User: The target is the chemotaxis protein CheW from Luteibacter pinisoli: MAGTGTWPVSDSKREGRDLWLGFSLKGQRYAVSLAAVREVIRPGDITPVPGAPTDVLGIVNLRGQIVPVLDGRRRFGLDGQVAVEELDAQRVIVFDDSGTTVGLRIDVIGDMLQFDPAEVSPPPPGRAERRDDPVSGVIARDDGFIALVDVPRLCRA

The starting design is a 66-residue minibinder: MSEEEEEREERYRRLMRIFLELLSAEFNKYVENGDKEAYKKFKYFLRKFNEIEDEDDLEKLVKEFQ

Where does it sit?

Expert: Its helices lie against target strands carrying L19, L21, V40, R91, I109, D111 and M112, with helical L34 and A35 and loop residues such as W7 and R17 nearby. All structures and binding outcomes here are computed, not measured. Each variant is compared with the template, the best design so far.

User: What does S24A do?

Expert: Binder S24, in helix 1, only grazes target M112. Predicted binding is reduced, and the template stays. The variant has no reliable placement, so the reason is uncertain, but the small hydroxyl may contribute more than its light contact suggests.

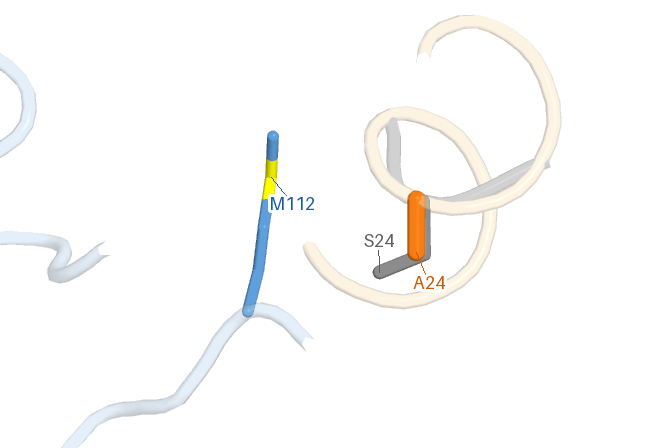
S24A beside target M112, with the variant overlaid on the earlier pose; in close-ups, old side chains are gray, new ones orange and target residues blue. Only one of the repeated predictions is pictured each time, with dashes for its possible hydrogen bonds; some don't hold up in repeat predictions, and the text doesn't count them.

User: And L20K+K43L?

Expert: Binder L20, in helix 1, rests on target L19, while K43, in helix 2, hydrogen-bonds to the backbone of target V37. The pair is predicted to bind worse, with no dependable pose. Losing either the nonpolar contact or the hydrogen bond could be responsible.

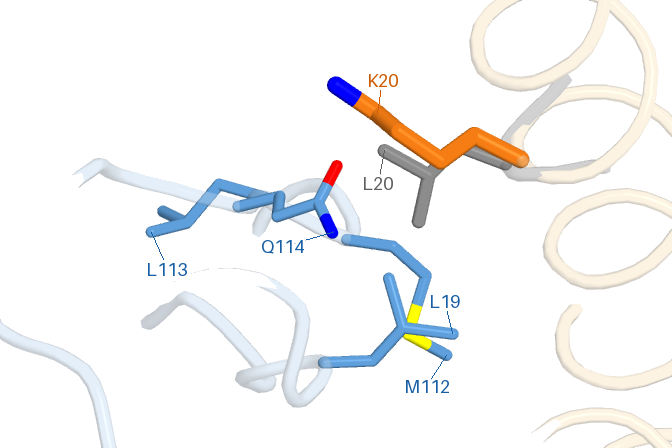
L20K with target L19, M112, L113 and Q114.

User: What about Y39N?

Expert: Binder Y39, in helix 2, lies against target E39 and hydrogen-bonds to the backbone of target R38 and E39. Predicted binding is improved, and this variant becomes the template.

The asparagine makes no lasting contact. Elsewhere, binder V31 gains packing against target V40, binder I52 leaves target W7, and binder R13 no longer sits near the like charge of target K13. Removing the bulky ring may let the binder settle more comfortably.

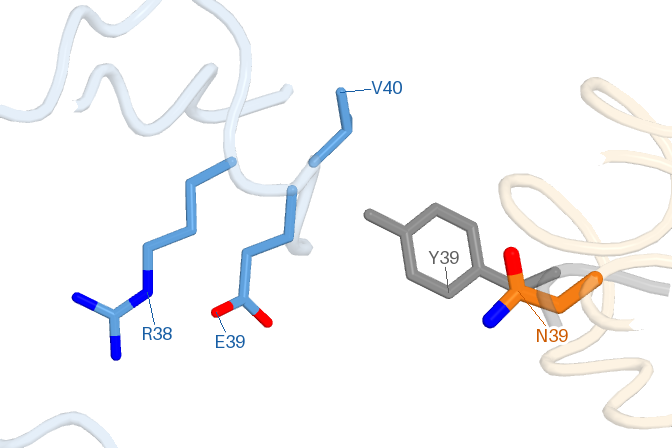
Y39N with target R38, E39 and V40.

User: How does N50R fare?

Expert: Binder N50, in helix 2, forms a backbone hydrogen bond to target R17. Predicted binding is essentially unchanged, so the substitution is not kept. The arginine leans on target A35 instead, perhaps trading one modest contact for another.

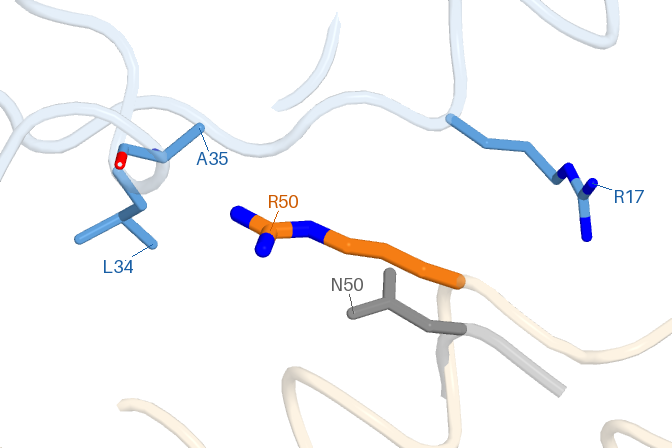
N50R with target R17, L34 and A35.

User: And L20K+N50R?

Expert: In this template, binder L20 touches target L19 and L113, and N50 has its bond to target R17. The combination underperforms in silico and cannot be placed with confidence. Since N50R alone makes little difference, suspicion falls on the lysine.

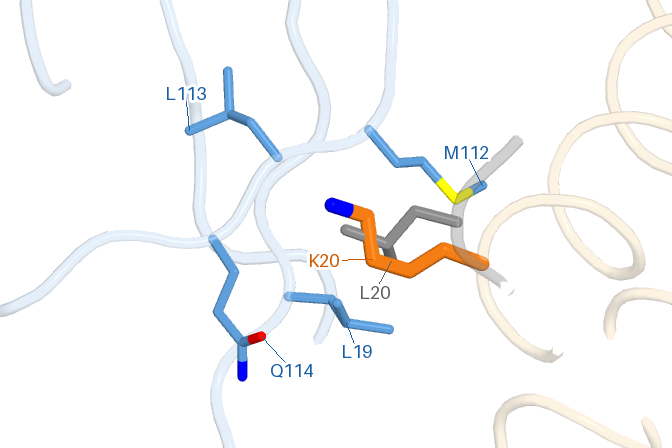
L20K near target L19, M112, L113 and Q114.

User: What happens with V31Q+N50L?

Expert: Binder V31, in helix 1, sits against target V40 and R91, while N50 bonds to target R17. This variant is predicted to bind far worse, and no clear pose emerges. A longer, polar glutamine may fit poorly against target V40, but the leucine's share cannot be separated out.

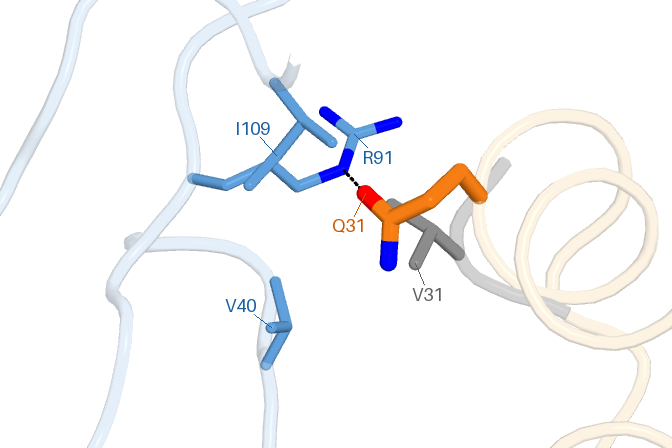
V31Q with target V40, R91 and I109.

User: What about L20K alone?

Expert: It replaces the binder leucine lying between target L19 and L113. The substitution is predicted to impair binding, again leaving the pose uncertain. It is therefore harmful by itself, probably because burying a charge among leucines costs hydration and offers no partner in return.

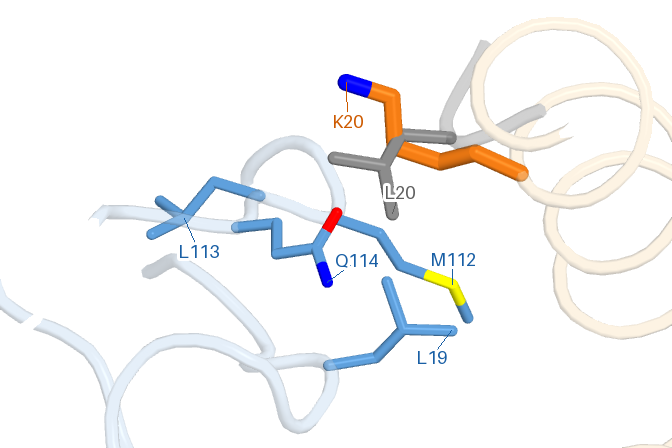
L20K alone, with target L19, M112, L113 and Q114.

User: And D54T?

Expert: Binder D54, in the loop after helix 2, brushes target W7. The change is expected to reduce affinity and is dropped. Threonine keeps no stable contact, though losing so faint a touch hardly explains the result.

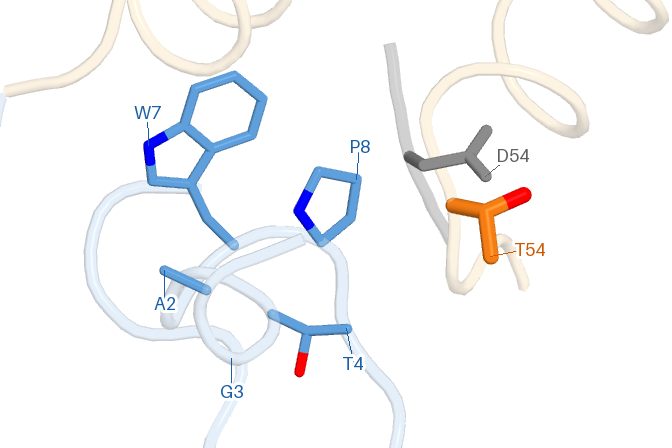
D54T with target A2, G3, T4, W7 and P8.

User: What does R8Q+F27H do?

Expert: Both are in binder helix 1. R8 skims target T4 and G5, while F27 nestles among target L21, V40 and M112. Predicted binding is sharply reduced, with no trustworthy pose. Putting polar histidine into that hydrophobic cluster is the likelier cause, although this pair cannot establish it.

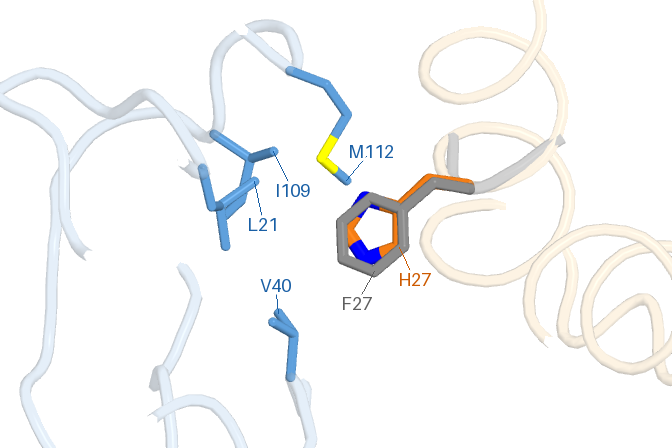
F27H with target L21, V40, I109 and M112, the variant overlaid on the earlier pose.

User: How about K36D?

Expert: Binder K36, in helix 2, has no persistent contact with the target. The variant underperforms badly in silico and lacks a reliable placement. Contacts do not explain this; reversing the charge might disturb the binder's own structure or its longer-range electrostatics.

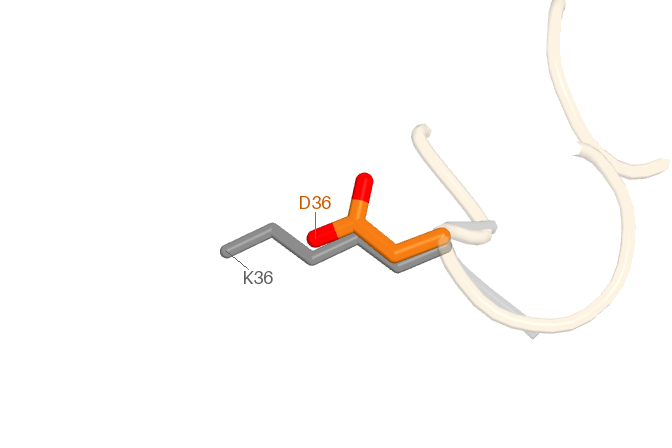
K36D overlaid on the earlier pose, with no target residue close enough to draw.

User: And Y12H?

Expert: Binder Y12, in helix 1, packs against target W7. Histidine here is expected to reduce affinity greatly, and the pose becomes uncertain. The smaller, more polar ring probably covers the tryptophan less well.

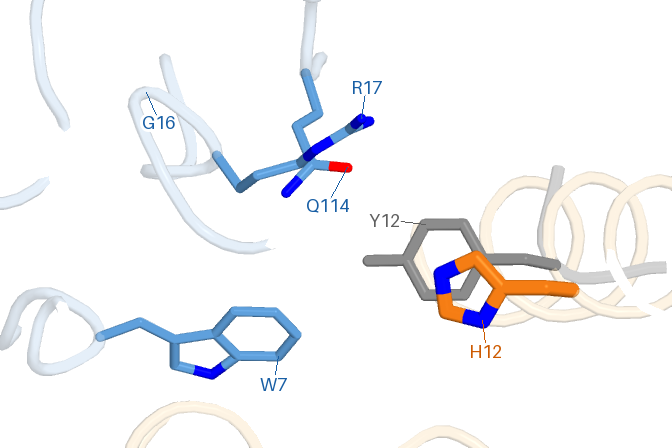
Y12H with target W7, G16, R17 and Q114.

User: What about L46Y+I52V?

Expert: Binder L46, in helix 2, touches target L34, and I52, in the following loop, makes a backbone hydrogen bond to target R17. The pair is predicted to bind far better and becomes the template.

The pose shifts. Binder Y46 spans target L19 and L34 and hydrogen-bonds to the backbone of target A35, while binder V52 just reaches target R14. Tyrosine plausibly suits this spot by combining a broad nonpolar face with a polar tip, but neither substitution is tested alone, so the gain belongs to the pair.

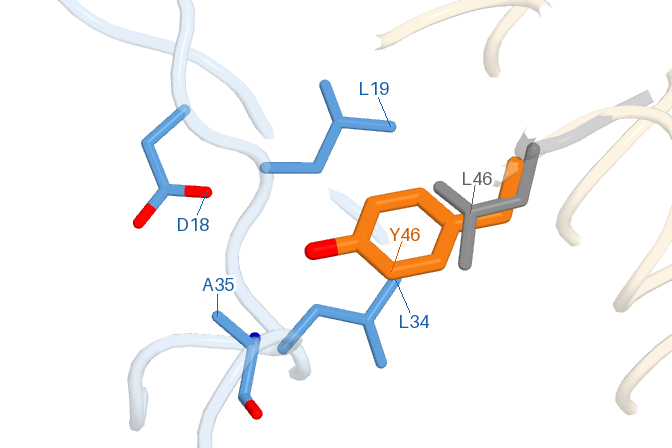
L46Y with target D18, L19, L34 and A35.

User: How does Y30H+V31I fare?

Expert: In helix 1, binder Y30 hydrogen-bonds to the backbone of target V40. Binder V31 contacts target V40, R91 and I109, and its backbone bonds to R91. Predicted binding is reduced, so the template stands.

Binder H30 loses the hydrogen bond and only grazes target V40. Binder I31 keeps the backbone bond but no longer packs against target R91. The shorter reach of histidine may matter, as may the extra bulk of isoleucine.

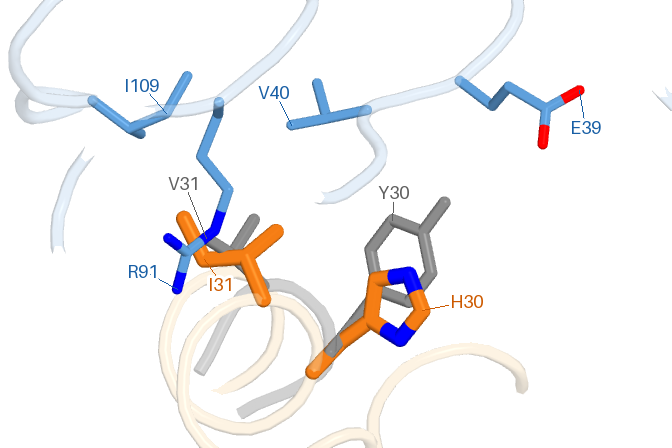
Y30H+V31I with target E39, V40, R91 and I109.

User: And N28R?

Expert: Binder N28, in helix 1, lightly touches target I109, G110 and D111. The variant outperforms the template in silico and replaces it. Arginine forms a salt bridge with target D111, its length and positive charge apparently turning a marginal contact into a useful one.

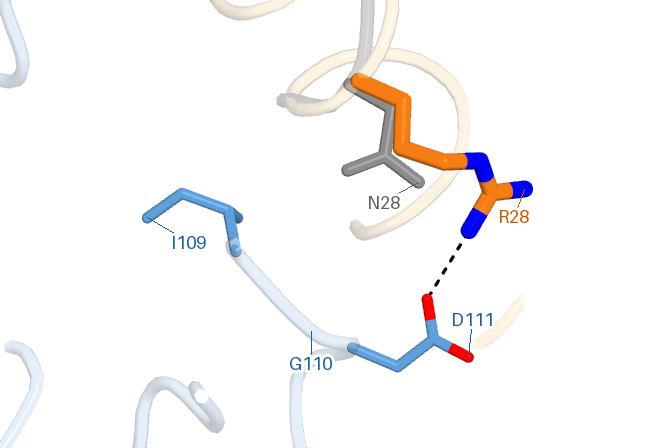
N28R with target I109, G110 and D111.

User: What happens with F27H+N50R?

Expert: Binder F27 now contacts target L21, V40, I109 and M112, while N50 scarcely reaches target R14. The variant is predicted to bind much worse and has no well-defined pose. N50R is neutral on an earlier template, which points toward the histidine.

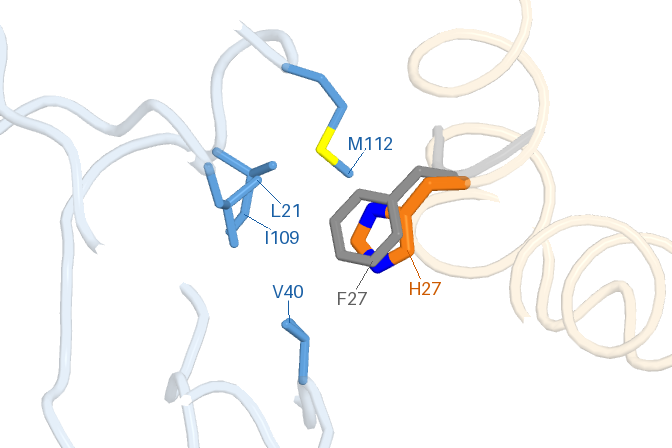
F27H near target L21, V40, I109 and M112, the variant overlaid on the earlier pose.

User: And F27H alone?

Expert: It removes the binder phenyl ring from that same hydrophobic cluster. The substitution is predicted to impair binding severely and is not kept.

The histidine holds no steady contact and the pose moves. Binder Y30 loses its bond to the backbone of target V40, and binder E32 loses its backbone bond to target R42. The phenylalanine thus seems to be an anchor that also positions its neighbors.

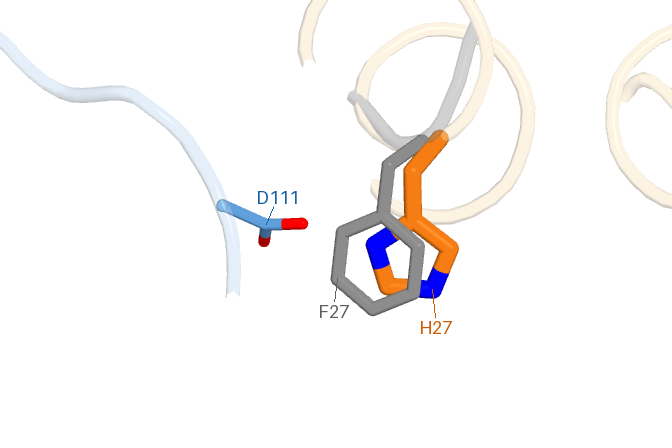
F27H with target D111, the old binder overlaid on the new pose.

User: Which design is best overall?

Expert: The one carrying N28R+Y39N+L46Y+I52V: MSEEEEEREERYRRLMRIFLELLSAEFRKYVENGDKEANKKFKYFYRKFNEVEDEDDLEKLVKEFQ

It is predicted to bind far better than the starting design, and its interface is modelled with confidence.

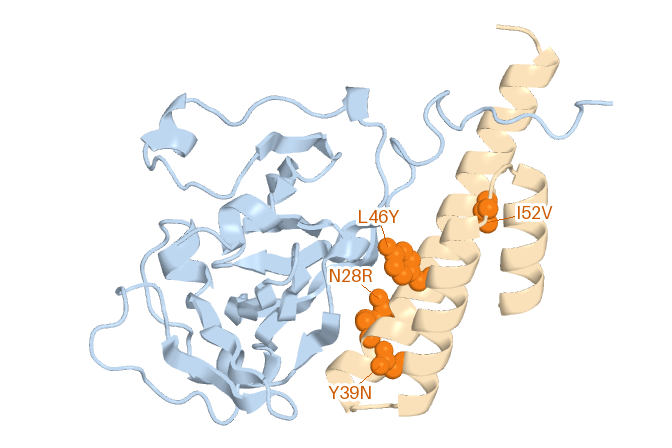
The final complex, with the target pale blue, the binder pale orange and side chains that differ from the start as orange spheres.

User: So what does this target want from a binder?

Expert: The predictions favor a hydrophobic core on helix 1. Binder F27 covers target L21, V40, I109 and M112, flanked by binder L20 on target L19, M112 and L113, and by compact binder V31 on target V40, R91 and I109. Binder L23 and F42 add nonpolar contact with target M112.

Around that core, they favor polar groups that reach a partner: binder R28 to target D111, and binder S24 and Y30 to the backbone of target M112 and V40, respectively. Tyrosine at binder 46, paired with V52, suits the target's L19, L34 and A35 patch. Binder 12 does better with tyrosine, which ends up against target P8, and binder 39 with asparagine than with tyrosine.

The predictions argue against histidine at binder 12 or 27, lysine at 20, alanine at 24, and the pairs V31Q+N50L and Y30H+V31I. They also favor keeping binder K36 and D54, even though these make little or no contact with the target.